# Reading a nanobody interface on the anti-sigma F factor antagonist

An arginine, long and positively charged, stands at one edge of a largely helical site on the anti-sigma F factor antagonist from Bacillota. Our binder is a nanobody with three loops, CDR1 to CDR3. Every structure and outcome here is a computed prediction, never a measurement.

Target sequence: MEIVMKRAGSTLLVRMAGELDHHAVSGLRDKIDSKITLDNLKNVIFNFGGVDFMDSSGLGMVLGRYKLVSAQGGKVLACSLRPRVQRVFDLSGLQAKIPVFLSEQEALKNV

Starting nanobody: QVQLQESGGGLVQPGGSLRLSCAASGTILDIILLGWYRQAPGKERELVASIFSNGGTLYAESVEGRFTISRDNVKNTLYLQMNSLKPEDTAMYYCRDFEDDSWGQGTQVTVSS

This is the structural model for those sequences.
Amino acid sequence: MEIVMKRAGSTLLVRMAGELDHHAVSGLRDKIDSKITLDNLKNVIFNFGGVDFMDSSGLGMVLGRYKLVSAQGGKVLACSLRPRVQRVFDLSGLQAKIPVFLSEQEALKNV
Amino acid sequence: QVQLQESGGGLVQPGGSLRLSCAASGTILDIILLGWYRQAPGKERELVASIFSNGGTLYAESVEGRFTISRDNVKNTLYLQMNSLKPEDTAMYYCRDFEDDSWGQGTQVTVSS
């Protein structure tokens, strides 16, 4: 699992590659939360472009960030979902809370 | 935070059934994603089944058709009904709120003749 975090204004871009499972999420939660707090960021965009597999632990990490960010009036968005990840979003109905875009550029237009 | 406690494990013969319970210390009504993991000796933890607040379910291929996950939002309890048990199902079973980083002690399921 690799991550790259970038800042775009008040939005954190979280670009992920590999498998998003229980091992991957424990370190990732702390990194994201720290960056939001230290940089006073408002929004998060999860870029799933490199993610082939995500289980319920990965989804739980995303939901935790949604709750954190929403409590401060910000948005969580997702982009570039591959078919297996899209299926998990569809099953959960999470798109009602976390809008999904084809690309990171499109997600950025909606912050 | 809601605390979760697993129970219902035990020793069972191949082909048998068990029902695992996961009792919550508070309401689970607002928990979007609950489920079960298992860990066999010498193996990584693997997802067994998940249930969303909207009623959607997800099963590992190895258990589909044999296991049924359910949640009782009134009793604040998550269940895993395990039928047609095989020796390969032997593992420690953990229930989870998937937003939480912590793991409980689990409940042992042993399937042997």

Numbering runs sequentially along each chain, with no antibody scheme. Substitutions are always in the binder, and each design is compared with the baseline, the best design so far.

## The leucine patch

Would you rate L33M/G56F/L58Y as positive, negative or null for affinity? Strongly negative, by prediction. In the baseline, binder L33 rests on target S56 and L59, while binder L58 and, faintly, G56 meet target L91. The new design cannot be placed reliably. Added bulk may crowd the patch, but no substitution can be singled out.

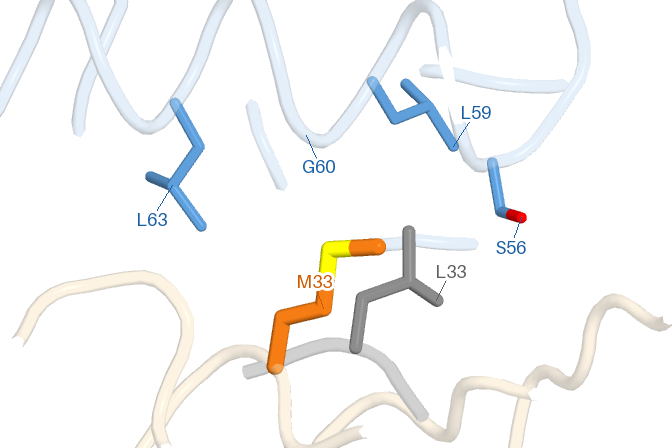
L33M near target S56, L59, G60 and L63, with the old side chain gray, the new one orange and the target's residues blue. These views use one predicted model apiece and draw its polar contacts as dashes; the text counts only contacts that most of the models share.

How would S50T/F52S change the interaction? It is predicted to weaken it greatly, leaving no dependable pose. Binder S50 normally hydrogen-bonds to target S56, and F52 covers target L59, L91 and S92. Serine cannot replace that greasy ring, although the added methyl at position 50 could also matter.

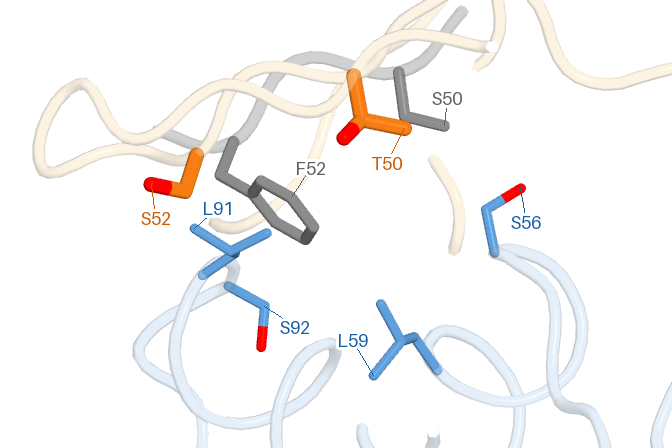
F52S and S50T beside target S56, L59, L91 and S92.

If the baseline acquires L33I, which way does binding move? Upward, in the model. The CDR1 side chain trades target S56 for L63 and keeps L59. Isoleucine branches closer to the backbone, a shape that may fit these leucines better. L33I joins the baseline.

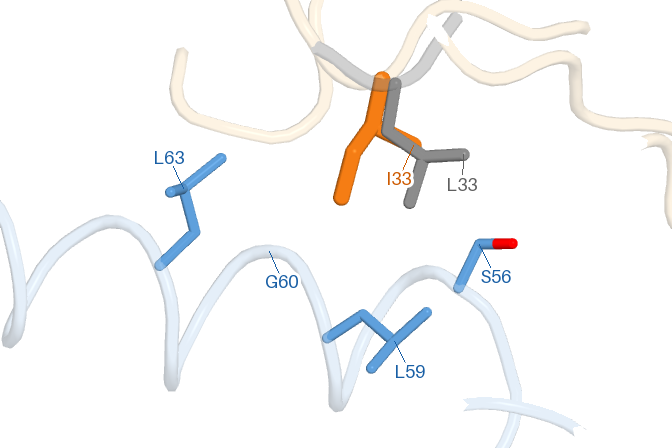
L33I among target S56, L59, G60 and L63.

Is N54A/L58F positive, negative or null? Its predicted effect is strongly negative. Binder N54 hydrogen-bonds to the target backbone at L91 and S92, which alanine's side chain cannot do. Binder F58 also gives up leucine's contact with target L91 and only grazes S56. Either loss could loosen CDR2.

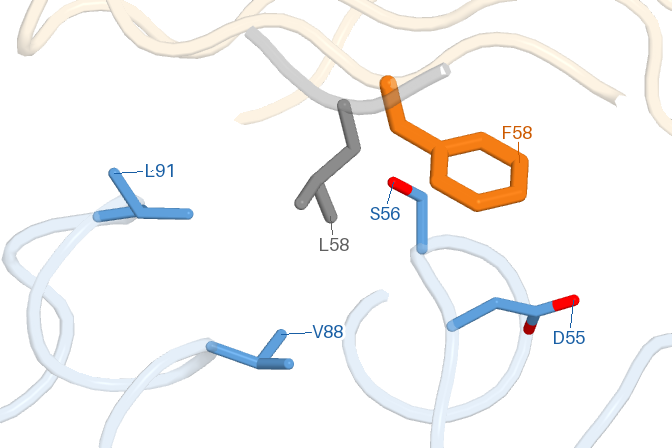
L58F near target D55, S56, V88 and L91.

What would D30G/F52W/D100F do to the interaction? Modelled binding weakens sharply, and the pose becomes uncertain. The binder's two aspartates only brush target K67 and R29, whereas F52 sits against the leucines. Tryptophan may be too large there, though removing two negative charges could contribute.

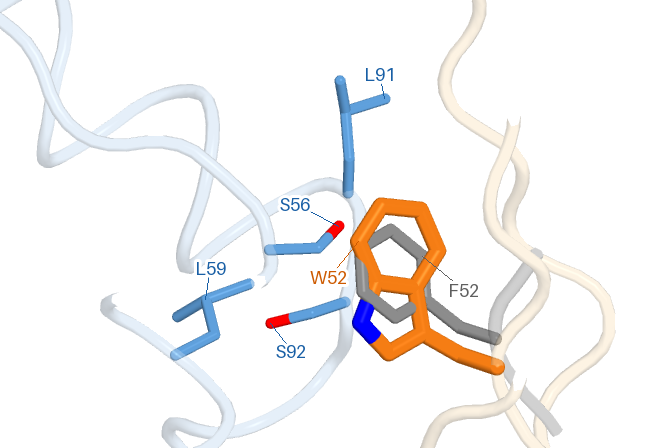
F52W beside target S56, L59, L91 and S92.

## CDR1 and the target's K67 helix

Suppose the baseline takes I31T: where does binding go? Downward, the model says. Binder I31 has no lasting target contact, and T31 gains a backbone hydrogen bond to target K67. Binder E99 and W103 gain contacts too, but I32 leaves target L63. That loss may matter, though the contacts do not settle it.

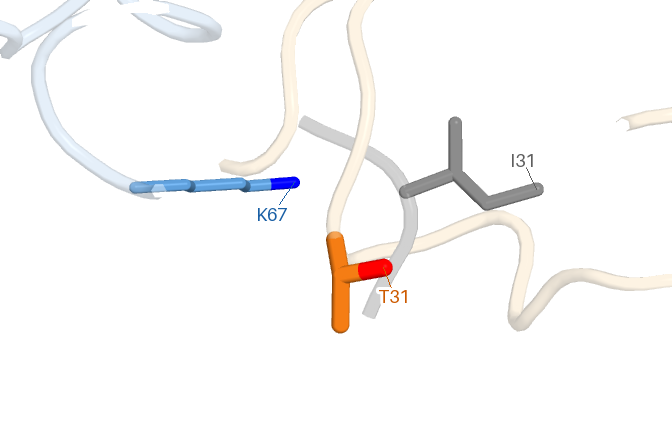
I31T near target K67.

How does I32F/F52L rate for affinity? Strongly negative, as computed. Binder I32 lies against target L63 and K97, while F32 merely skims L63 and K67. Binder L52 keeps target S92 but loses L59 and L91. Binder L29 and I31 move onto the K67 helix, apparently too little to offset the thinner packing.

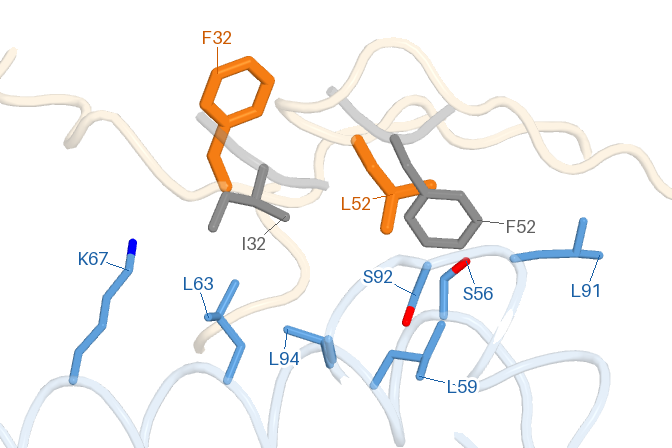
F52L and I32F with target S56, L59, L63, K67, L91, S92 and L94.

How would I32F/N54R/F98S affect the interaction? It is expected to weaken it. CDR1 shifts much as before, and binder R54 forfeits the hydrogen bonds to target L91 and S92. Binder S98 keeps the backbone bond to target R29 but loses the ring's contact with S56 and S57. The cost may be shared.

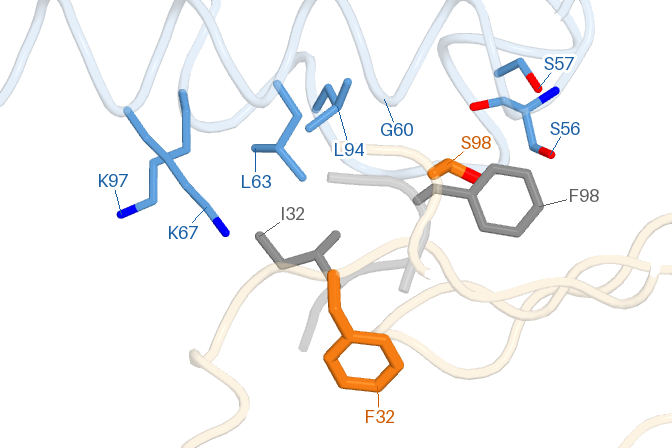
F98S and I32F with target S56, S57, G60, L63, K67, L94 and K97.

With D30S, which way does binding move? Probably nowhere, as the prediction stays about flat. Either side chain only brushes target K67, so this charge seems dispensable. Binder E44 also loses its hydrogen bond to target H23, with little apparent effect. The baseline keeps D30.

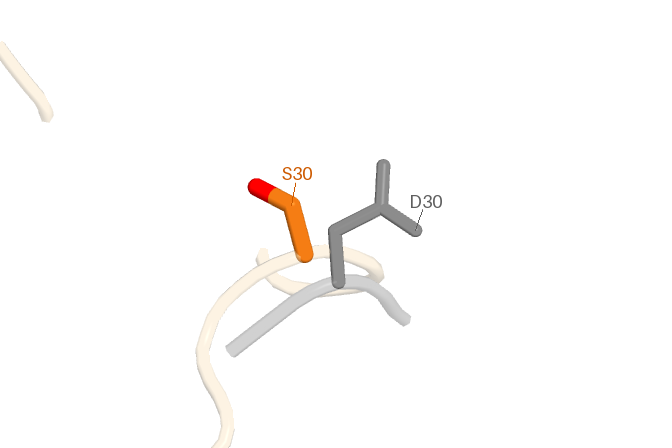
D30S, with no target residue close enough to draw.

## Polar contacts around the rim

Would you call L29S/I33L/E99D positive, negative or null? The prediction is strongly negative. Binder position 29 has no steady contact either way, and L33 touches target S56, L59 and L63. The shorter binder D99 keeps the salt bridge to target K67 but no longer reaches L63. Binder F98 loses its backbone bond to target R29.

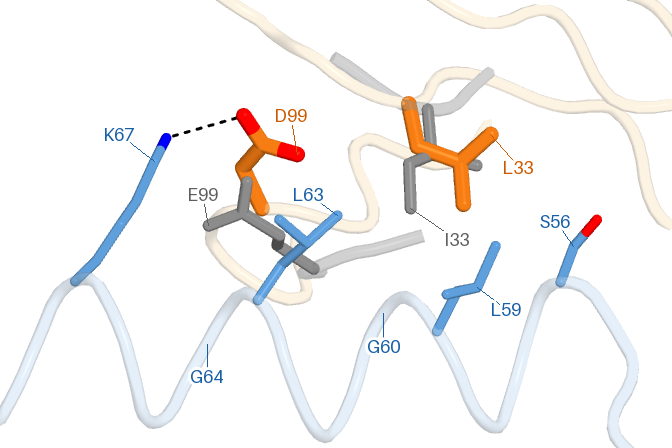
E99D and I33L with target S56, L59, G60, L63, G64 and K67.

What does I33L/E99D alone do to the interaction? It weakens it greatly in the model, so L29S is not needed for the drop. Again binder D99 misses target L63, and F98 loses its bond to target R29. Shortening residue 99 may displace CDR3, adding to the cost of undoing L33I. Leucine at 33 reaches target L63 here, so that contact alone cannot explain isoleucine's advantage.

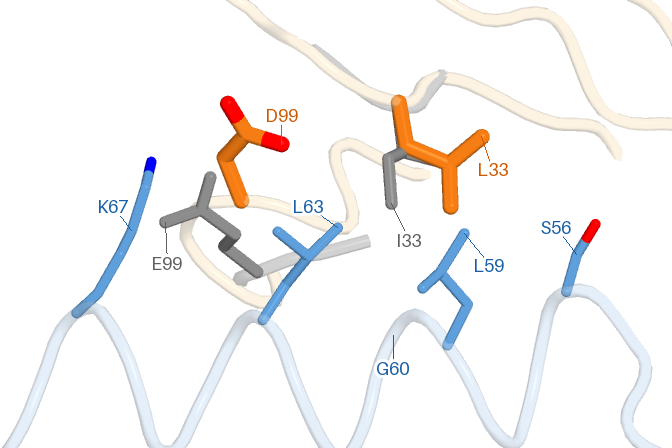
E99D and I33L near target S56, L59, G60, L63 and K67, with the old binder laid onto the new pose.

If the baseline gains D30Q/S50L/N54F, where does binding head? Far downward, by prediction, with no trustworthy pose. Binder position 30 has tolerated one change already. The likelier culprits are binder L50 and F54, greasy side chains that cannot make the hydrogen bonds to target S56 and the L91 and S92 backbone.

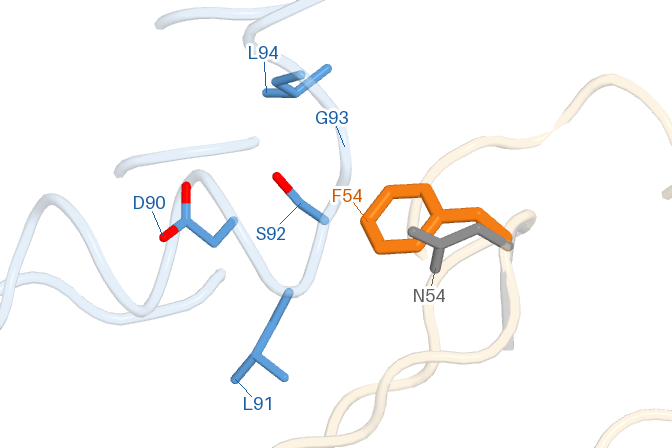
N54F near target D90, L91, S92, G93 and L94, with the variant laid onto the earlier design's pose.

How would you rate F98E/E99P for affinity? Positive, according to the model. Binder E98 keeps the backbone bond to target R29 and the contact with S57. Binder P99 retains target L63 and adds a backbone bond to R29, while binder D100 takes over the salt bridge to target K67. Binder R96 gains a hydrogen bond to target H22, and Y37 loses one to S57. Proline may stiffen the loop and glutamate may suit the nearby arginine, but their effects are not separated. Both join the baseline.

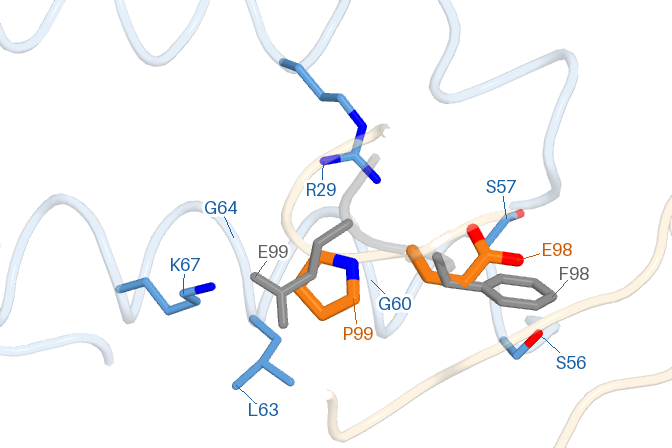
E99P and F98E with target R29, S56, S57, G60, L63, G64 and K67.

How would E98Y/D101A alter the interaction? Computed binding becomes much weaker. Binder Y98 hydrogen-bonds to target S57 but loses the backbone bond to R29, and A101 drops aspartate's contact with that arginine. Binder P99 slips off target L63, and D100 loses its salt bridge to K67. Removing two acids near R29 plausibly unsettles the loop.

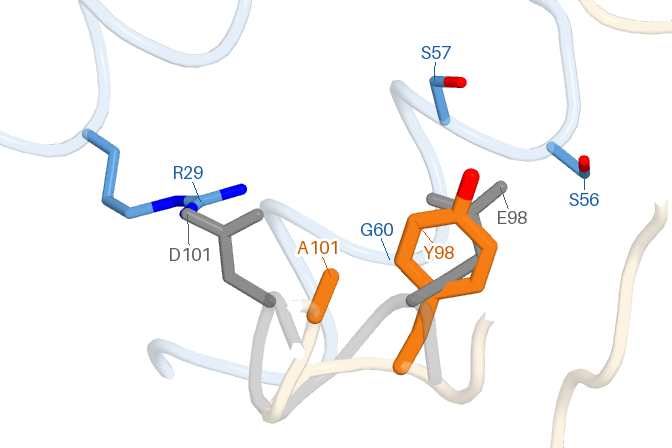
E98Y and D101A with target R29, S56, S57 and G60.

## CDR1 and CDR3 around the target's L63

Given L29I/I32F/R96K, which way does binding move? Upward, the model predicts. Binder I29 now leans on target K67, and I31 settles against target L63 and L94, while F32 only grazes L63. Binder K96 loses arginine's hydrogen bond to target H22 and remains a like charge near R29, but binder R45 gains a backbone bond to H22. The repacked CDR1 may explain the gain, though no single substitution earns the credit. All three are carried forward.

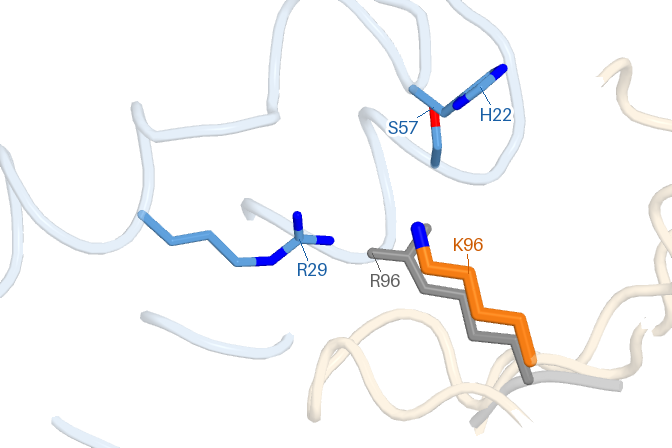
R96K near target H22, R29 and S57.

Is I31T/L58V positive, negative or null? Negative, as modelled. Binder I31 now touches target L63, L94 and K97, and threonine holds none of them. The shorter binder V58 scarcely reaches target L91, so both substitutions remove hydrophobic contact.

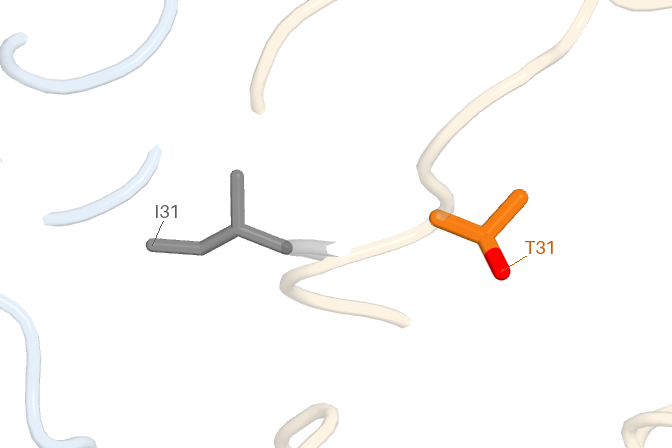
I31T, with the old binder laid onto the new pose and no target residue close enough to draw.

What does I31T by itself do to the interaction? Predicted binding weakens, so L58V is not required for a loss. Binder T31 again makes no steady contact, and I29 leaves target K67, although F32 moves onto target L63, S92 and L94. Threonine also hurt when I31 had no contact, suggesting that isoleucine helps arrange the loop as well as covering the target.

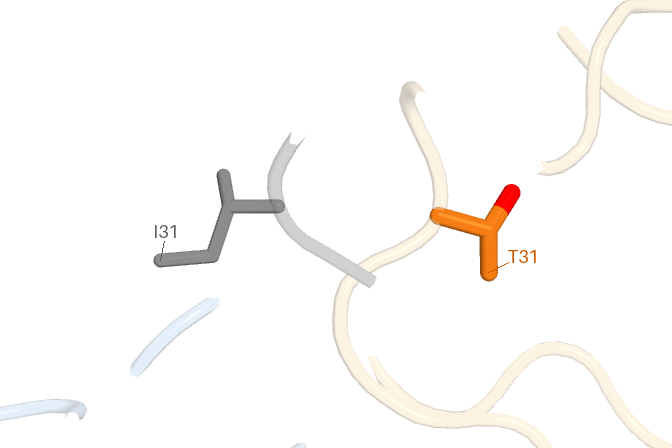
I31T alone, with the old binder laid onto the new pose and no target residue near enough to draw.

If the baseline acquires P99H, where does binding go? Steeply downward, in the prediction. Binder P99 fits against target G60, L63 and K67, but histidine keeps only K67. Binder I29 and I31 lose contacts as well, suggesting that the larger, more flexible residue disturbs both loops.

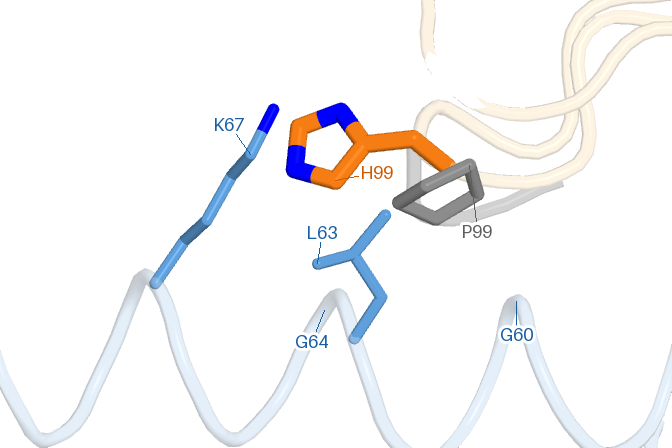
P99H beside target G60, L63, G64 and K67.

## The whole interface

The best design carries L29I/I32F/L33I/R96K/F98E/E99P. It has a confidently modelled interface and is predicted to bind far better than the start.

Final nanobody: QVQLQESGGGLVQPGGSLRLSCAASGTIIDIFILGWYRQAPGKERELVASIFSNGGTLYAESVEGRFTISRDNVKNTLYLQMNSLKPEDTAMYYCKDEPDDSWGQGTQVTVSS

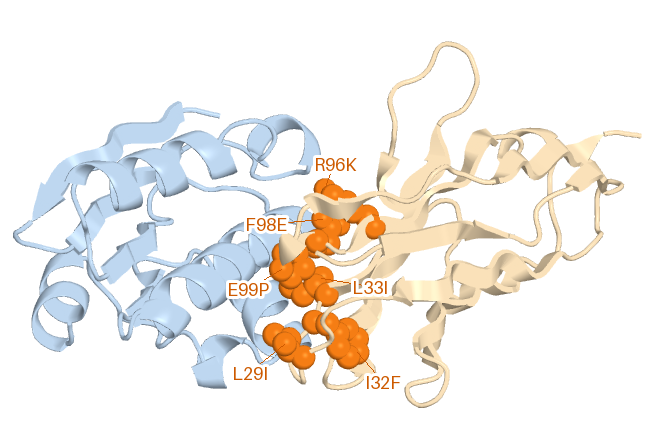
The final complex, with the target pale blue, the binder pale orange and side chains that differ from the start as orange spheres.

What does this target want? The predictions favor closely fitted hydrophobic side chains over its L59, L63, L91 and L94: isoleucine at binder positions 31 and 33, phenylalanine at 52 and leucine at 58. They also favor keeping binder S50 and N54, small polar partners for target S56 and the L91 and S92 backbone, though CDR2 substitutions were only tested in combination.

In CDR3, the model prefers a compact proline at 99 against target G60, L63 and K67, with acidic E98 and D101 near target R29. Binder position 30 appears to tolerate serine, and F32 appears helpful or harmless only in the right company.

The predictions argue against threonine at 31, histidine at 99, and combinations that resize the CDR2 side chains, remove their hydrogen bonds or strip the acids facing target R29.